The target is a Vibrio protein containing the transcription elongation factor GreA/GreB C-terminal domain.

Target sequence: MEDIYPYENFDIKRRANIGDRVKFFDEERNKSYQIILVSNKKSNPNDGLISIYSYLGSSIFRLSENDNFELYIFGEKRKYKIKNISHEKTINNKR

Starting nanobody, numbered sequentially along the chain: QVQLQESGGGLVQAGGSLRLSCTTSGFDFDDYPISWFRQAPGEEREFVGEIASIFGETRYADSVKGRFTISRDNAKNTFYLQMNSLKTEDTAVYYCARARSPRLSNSEEWYDPWGQGTQVTVSS

Co-folded model of the target and the binder:
Amino acid sequence: MEDIYPYENFDIKRRANIGDRVKFFDEERNKSYQIILVSNKKSNPNDGLISIYSYLGSSIFRLSENDNFELYIFGEKRKYKIKNISHEKTINNKR
Amino acid sequence: QVQLQESGGGLVQAGGSLRLSCTTSGFDFDDYPISWFRQAPGEEREFVGEIASIFGETRYADSVKGRFTISRDNAKNTFYLQMNSLKTEDTAVYYCARARSPRLSNSEEWYDPWGQGTQVTVSS
Repeated sequence: MEDIYPYENFDIKRRANIGDRVKFFDEERNKSYQIILVSNKKSNPNDGLISIYSYLGSSIFRLSENDNFELYIFGEKRKYKIKNISHEKTINNKR
Repeated sequence: QVQLQESGGGLVQAGGSLRLSCTTSGFDFDDYPISWFRQAPGEEREFVGEIASIFGETRYADSVKGRFTISRDNAKNTFYLQMNSLKTEDTAVYYCARARSPRLSNSEEWYDPWGQGTQVTVSS
């Protein structure tokens, strides 16, 4: 009956990894984004395929839902919140 | 070795258009902001505009807003400066430069490397 503890369910968080679709939000600018994390070989930013080694991808890699991250754009700090991380079963990679 | 090379400069009549290119090599294209600067004879280098490393955001000096547009082509490792409605005061050598990090401002000291420059001359 106690196969799953409620505390363990709350502590088990998906961490953003290769193959995940990650949605995040800039609350100050009221703008939402989504990307798919990929390896360098599969990177295609125009299609939202973001390498875990890029500036954006490395800032998101291993974060969980509701984590915050920051980027600098034009020398100014912008704050983002991870809203959703889901496994992307099919990655439509184009060269 | 990180390199940038400008091209596309030339002589153009006032009111005309010209597109400059900045071909890059030796770094990941989407990791660094790229800026355009210009320098008229006897003047210090002047910031023209910058494209951020992510989201494609751009910003421009007030003197060129609405007339100049920065874009990039990831497949060609190339950034462009489209210059429209050119004025004689736009005459300068134009440089592209890579920001040393996304944390940096438009001050010259924060850019390395620089291209060699391309001359734009706007005749009246």

Every structure here comes from a model, and every effect on binding is predicted from those structures, not measured.

## Mutant 1: I54V and R59T

We begin in CDR2 with I54V and R59T, and the mutant underperforms the starting design in silico by a wide margin. Originally, binder I54 rests against target Y55, L71 and I73, while binder R59 lies against target F74. Both replacements are shorter and may fail to reach these hydrophobic partners, but the mutant cannot be placed reliably on the target, so we cannot check. The starting design remains our incumbent, the one to beat.

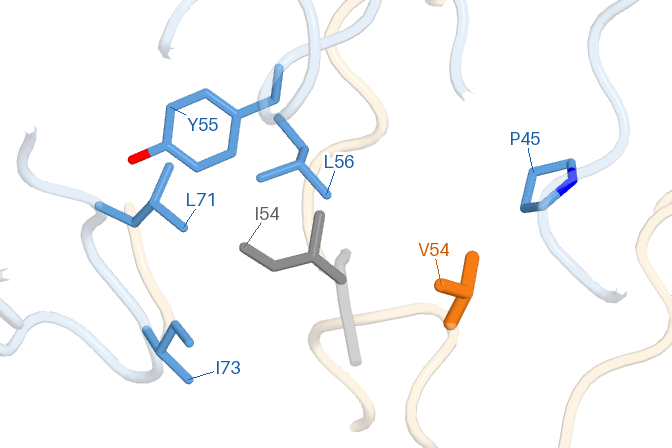
I54V laid onto the earlier pose, with the old side chain gray, the new one orange, and target residues including Y55, L71 and I73 blue. Each close-up shows one of several predicted models, with close polar atoms joined by dashes; a bond that most other predictions lack is treated as absent in the text.

## Mutant 2: A52D and L104R

Now take A52D in CDR2 with L104R in CDR3. This pair outperforms the incumbent in silico. Where alanine meets only target F74, aspartate reaches I73 too, and the arginine turns a glancing touch on target F74 into steady packing. Binder D31 also gains a hydrogen bond to the backbone of target L56, although binder I54 loses target L71. Fuller coverage around target F74 may be the benefit. We carry both substitutions forward.

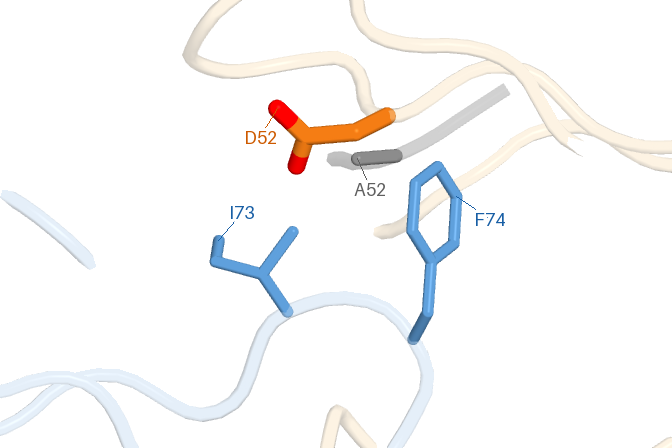
A52D beside target I73 and F74.

## Mutant 3: E50D and R59T

With E50D and R59T, the design badly underperforms the new incumbent in silico. Binder E50 and R59 both lean on target F74, and after the change the model finds no dependable pose. Remember that long charged side chains have methylene groups that can lie against a ring. Shortening two at once plausibly removes that support.

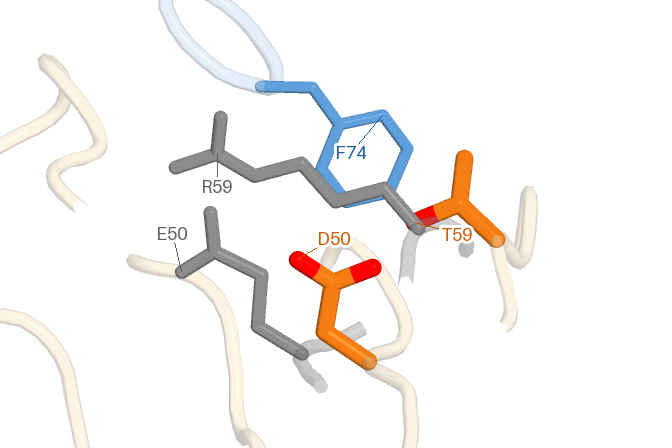
E50D and R59T around target F74.

## Mutant 4: F29P and I51T

Next come F29P in CDR1 and I51T in CDR2, which together underperform in silico. Binder F29 contacts target N40, whereas proline finds no lasting partner, and the hydrogen bond from binder D31 to target L56 disappears. Position 51 only grazes target F74 either way. Proline restricts the backbone and may distort CDR1, though threonine could also matter within the nanobody itself.

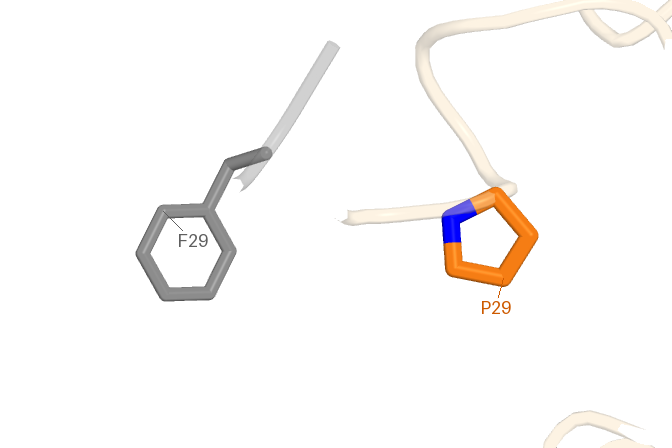
F29P, with the old binder laid onto the new pose and no target residue near enough to draw.

## Mutant 5: I54M and P102Y

What about I54M in CDR2 with P102Y in CDR3? The mutant underperforms in silico. Locally, both residues gain partners: methionine adds target L71 and I73 to Y55 and L56, and tyrosine adds target Y72 to Y55. But binder D31 loses its bond to target L56, and binder F55 comes away from target Y80. The new side chains may be making their contacts at their neighbours' expense.

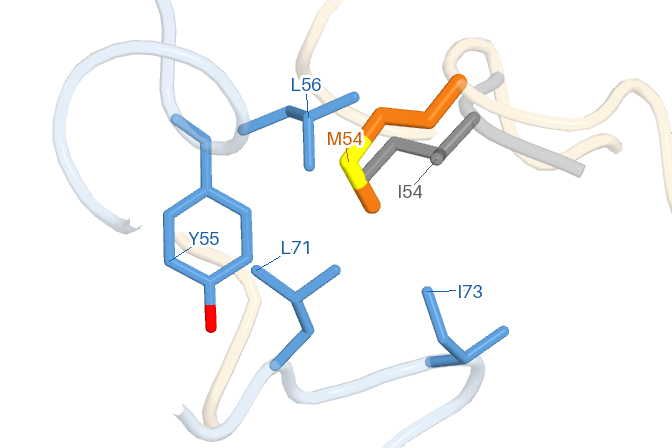
I54M among target Y55, L56, L71 and I73.

## Mutant 6: F29Y, R59L and R104K

Combining F29Y, R59L and R104K leaves us about level with the incumbent in silico. Tyrosine keeps target N40 and adds Y53 and S54, while lysine sits against target Y72 instead of F74. Leucine preserves the contact with target F74, which suggests that position 59 can work without a charge. These changes may be individually small or may cancel, and we keep none of them.

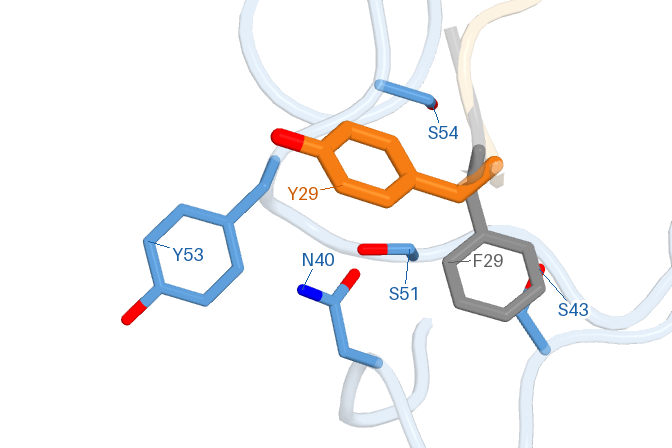
F29Y near target N40, Y53 and S54.

## Mutant 7: F29S, D31V and R59M

The mutant carrying F29S, D31V and R59M underperforms in silico. Look at binder D31, which touches target Y55 and hydrogen-bonds to the backbone of target Y55 and L56. Valine's side chain cannot form such bonds, and it holds no stable contact. Serine likewise gives up target N40. Methionine still meets target F74, although binder R104 no longer does. The two CDR1 losses seem the likeliest cause.

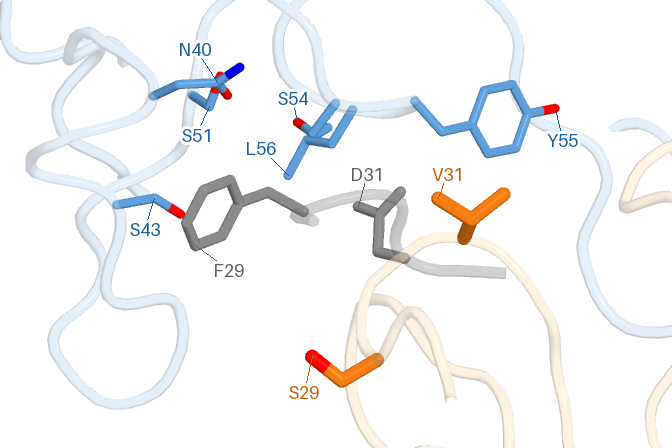
D31V and F29S, with target residues including N40, Y55 and L56.

## Mutant 8: P33Y and S101Y

Here we have P33Y in CDR1 and S101Y in CDR3, and the result outperforms the incumbent in silico. Neither original residue engages the target consistently. Now binder Y33 lies against target F74 and hydrogen-bonds to its backbone, while binder Y101 covers target Y55 and I73. Tyrosine's ring and hydroxyl seem well suited to a hydrophobic surface with exposed backbone.

Elsewhere, binder F29 gains target S51 and Y53, and binder D30 gains target S54, while binder R103 and R104 lose their packing. Both tyrosines join the incumbent.

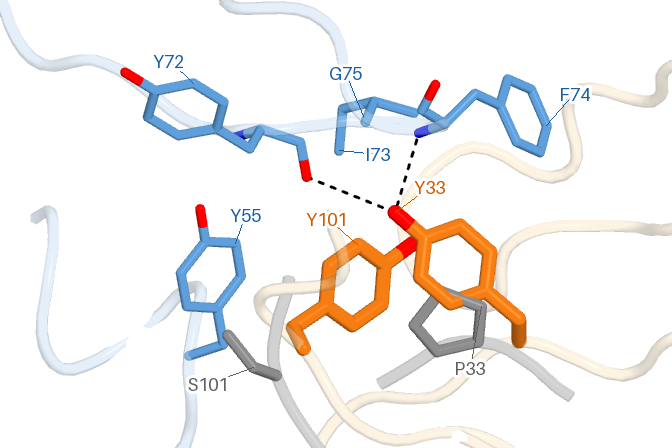
P33Y and S101Y alongside target Y55, I73 and F74.

## Mutant 9: I54T, F55W and P102R

Together, I54T, F55W and P102R underperform severely in silico. In the incumbent, binder F55 nestles among target F24, Y33, L71, I73 and Y80, with binder I54 on target L56 and binder P102 on target Y55. The mutant gives no trustworthy pose. Tryptophan may be too large for that cluster, and the other two substitutions bring polar groups to hydrophobic contacts, but we cannot separate their effects.

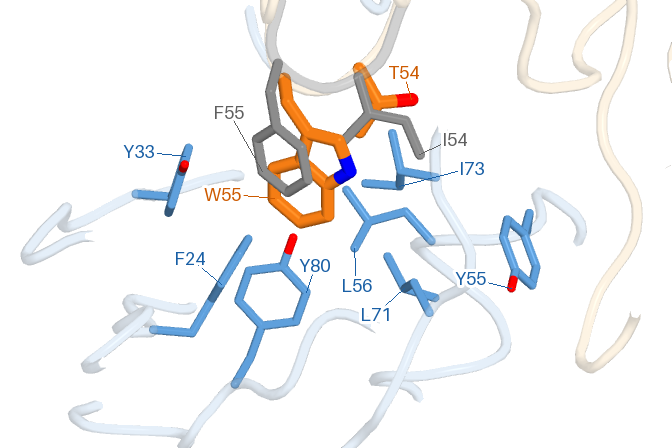
F55W and I54T, with target F24, Y33, L56, L71, I73 and Y80.

## Mutant 10: Y33E, I54L and Y101R

Consider Y33E, I54L and Y101R, a combination that underperforms in silico. Glutamate keeps both the packing and the backbone bond at target F74 and adds I73, while leucine touches target Y55 as well as L56. Arginine retains target Y55 but loses I73. Although some contacts appear elsewhere, binder F29 leaves target N40, S51 and Y53, and that loss may outweigh the gains.

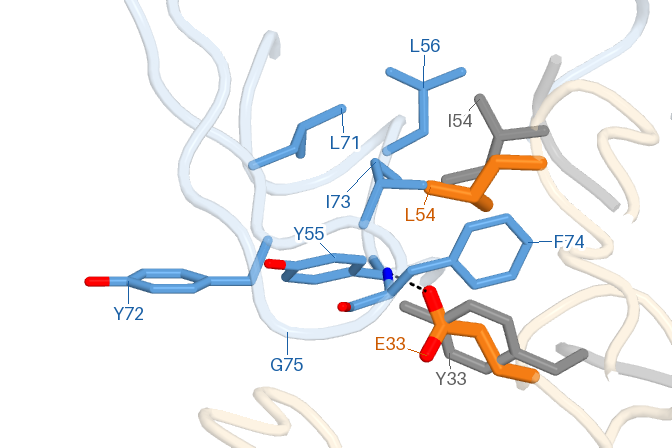
Y33E and I54L near target Y55, L56, I73 and F74.

## Mutant 11: Y101S and R104L

Y101S and R104L restore two starting residues in CDR3, and the mutant falls far short, underperforming the incumbent in silico. Tyrosine's contact with target Y55 and I73 shrinks to a faint touch on Y55. Binder D30 also loses target S54 and its bond to target Y55, and binder D52 loses target I73. Since position 104 has little contact before or after, the missing bulk at 101 is the more natural suspect.

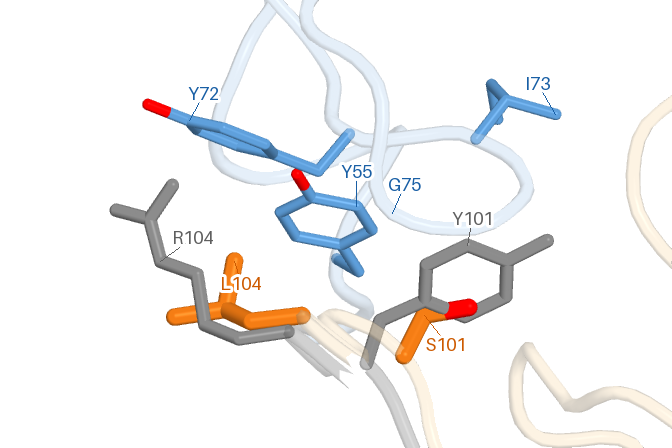
Y101S and R104L, with target Y55, Y72, I73 and G75.

## Mutant 12: F29Q and D30L

Two adjacent CDR1 substitutions, F29Q and D30L, underperform in silico. The phenylalanine spans target N40, S51, Y53 and S54, whereas glutamine meets only S43. The aspartate touches target S54 and hydrogen-bonds to the backbone of Y55, whereas leucine merely brushes the surface. This patch appears to prefer a broad ring followed by a hydrogen-bond acceptor.

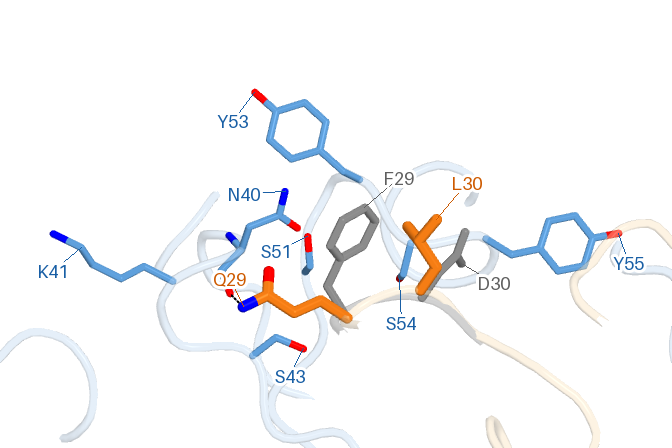
F29Q and D30L beside target N40, S43, S51, Y53, S54 and Y55.

## Mutant 13: Y33P and Y101L

Pair Y33P with Y101L, and the design underperforms heavily in silico. Proline gives up both the packing and the backbone bond at target F74, and leucine holds target Y55 without I73. The whole nanobody shifts: binder R59 finds a salt bridge to target E76, while binder F29 loses target N40, S51 and Y53. We might infer that the replaced residues help set the binder's orientation.

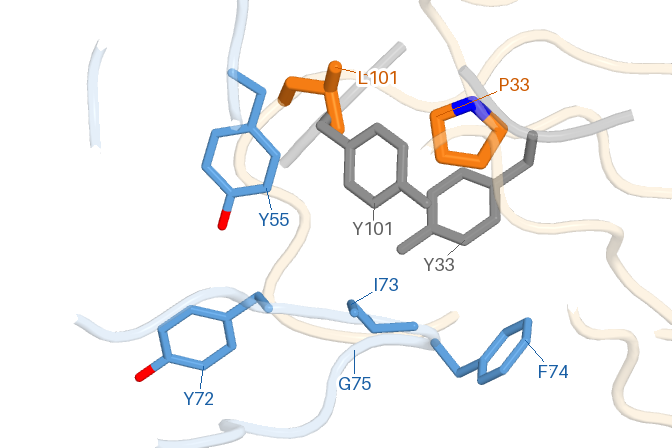
Y101L and Y33P near target Y55, I73 and F74.

## Mutant 14: R59I and R104S

R59I with R104S performs about the same as the incumbent in silico. Isoleucine takes over the contact with target F74, and position 104 has no regular partner as either arginine or serine. Neither positive charge looks essential in this background, and a sizeable nonpolar side chain again seems sufficient at 59. The incumbent keeps its arginines.

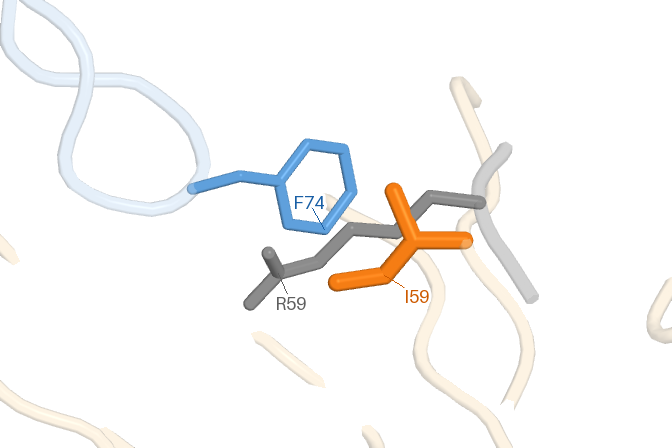
R59I next to target F74.

## Mutant 15: D52M and R104E

We turn to D52M and R104E, which greatly underperform in silico. Methionine meets target I73 and F74 just as aspartate does, and glutamate only skims target Y72, so the local contacts explain little. Farther away, binder E57 gains bonds to target K31 and Y33, but binder D30 and framework N74 lose their bonds to target Y55 and N46, respectively, and binder Y101 loses target I73. The interface may be settling into a poorer fit.

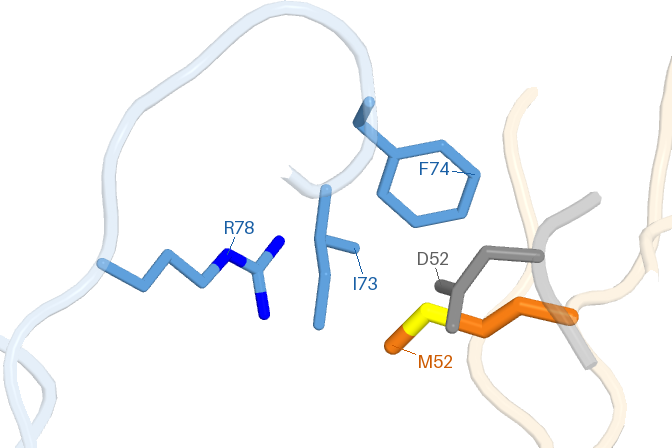
D52M with target I73, F74 and R78.

## Mutant 16: F29M and T58D

With F29M in CDR1 and T58D in CDR2, the mutant underperforms by a large margin in silico. The model cannot settle on a pose, so we reason from the incumbent. Methionine lacks the flat ring that covers target N40, S51, Y53 and S54. Binder T58 scarcely reaches target F74, but aspartate there adds charge beside binder E57 in an already acidic loop. Either change could be responsible.

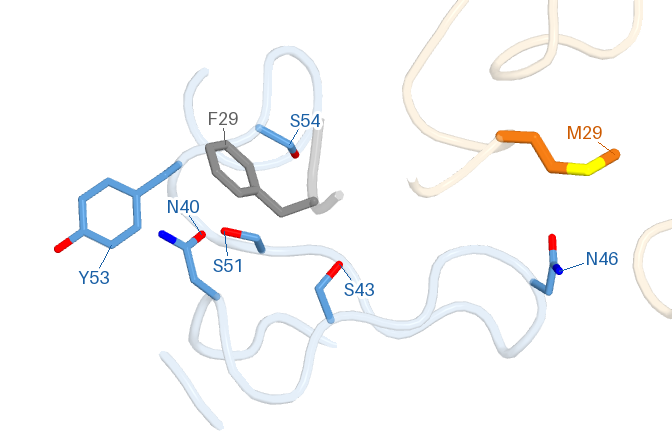
F29M laid onto the earlier pose, near target N40, S51, Y53 and S54.

## Mutant 17: F27L, Y101W and R103K

How do F27L, Y101W and R103K fare? They underperform sharply in silico, and no reliable complex emerges. In the incumbent, binder F27 makes no sustained contact, and binder R103 only grazes target F74 and G75. Binder Y101 sits directly on target Y55 and I73, where tryptophan could be too bulky, although losing F27 might also disturb the shape of CDR1.

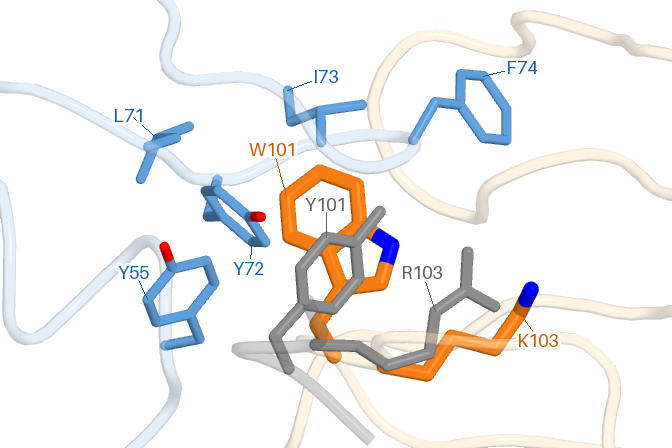
Y101W and R103K, with target Y55, I73 and F74.

## Mutant 18: D30S, I54L and W110G

This mutant has one substitution in each CDR, D30S, I54L and W110G, and it strongly underperforms in silico. Serine loses the bond to the backbone of target Y55, leucine trades target L56 for Y55, and binder F29 leaves target N40, S51 and Y53. Position 110 has no steady partner on the target either way, but replacing tryptophan with glycine may remove internal support for CDR3.

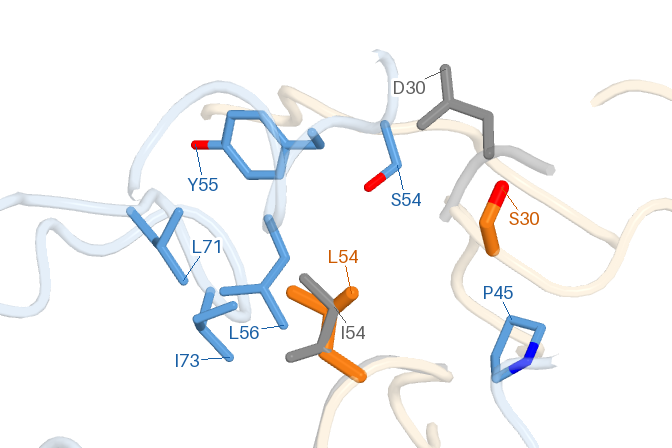
I54L and D30S near target S54, Y55 and L56.

## Mutant 19: F29Y, S53T and Y101I

Now take F29Y, S53T and Y101I, which together outperform the incumbent in silico. Binder Y29 retains target N40, Y53 and S54 but not S51, and binder I101 retains target Y55 but not I73. Binder position 53 has no steady contact before or after. Meanwhile, binder D52 stops packing against target F74, as does binder N74 against target N46. The contacts do not explain the gain, though the branched threonine and isoleucine might favor useful loop shapes. We keep all three substitutions.

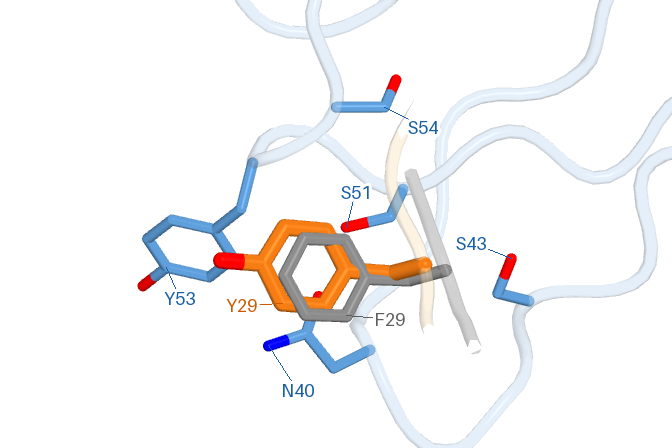
F29Y among target N40, S51, Y53 and S54.

## The resulting design

Mutant 19 is our best design, and it far outperforms the starting nanobody in silico. Relative to that start, it carries F29Y, P33Y, A52D, S53T, S101I and L104R, and its complex is modelled with confidence.

Final sequence: QVQLQESGGGLVQAGGSLRLSCTTSGFDYDDYYISWFRQAPGEEREFVGEIDTIFGETRYADSVKGRFTISRDNAKNTFYLQMNSLKTEDTAVYYCARARIPRRSNSEEWYDPWGQGTQVTVSS

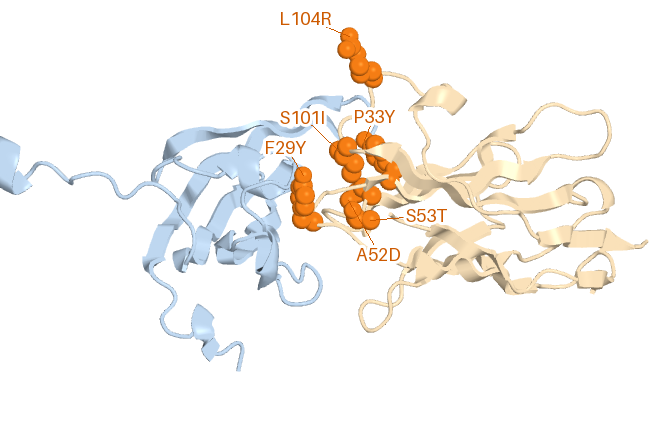
The whole final complex, with the target pale blue, the binder pale orange and the side chains that differ from the start as orange spheres.

So what does this target want? The predictions favor a binder that covers the patches around target Y55 and F74 and hydrogen-bonds to the backbone at both. Because the substitutions always come in groups, each positional preference is an inference.

In CDR1, the predictions favor phenylalanine or tyrosine at 29, against target N40, Y53 and S54. They favor aspartates at 30 and 31 for the backbone around target Y55 and L56, and tyrosine at 33 to both cover and hydrogen-bond to target F74.

In CDR2, they favor keeping I54 against target Y55 and L56, and F55 in the cluster of target F24, Y33, L71, I73 and Y80. Binder D52 meets target I73, while binder E50, E57 and R59 surround target F74, with E57 also forming a salt bridge to target R78. Leucine or isoleucine appears acceptable at 59.

In CDR3, they favor isoleucine or tyrosine at 101 and proline at 102, both positions resting on target Y55. Hydrophobicity alone is no guarantee, since the mutants with leucine or tryptophan at 101 do far worse. Position 104 appears to tolerate lysine or serine.

Finally, the predictions argue against removing the ring at 29, giving up the CDR1 hydrogen bonds, putting threonine at 59, or replacing I54 and F55. Extra contacts are no sure benefit when they displace the ones already spanning the two patches.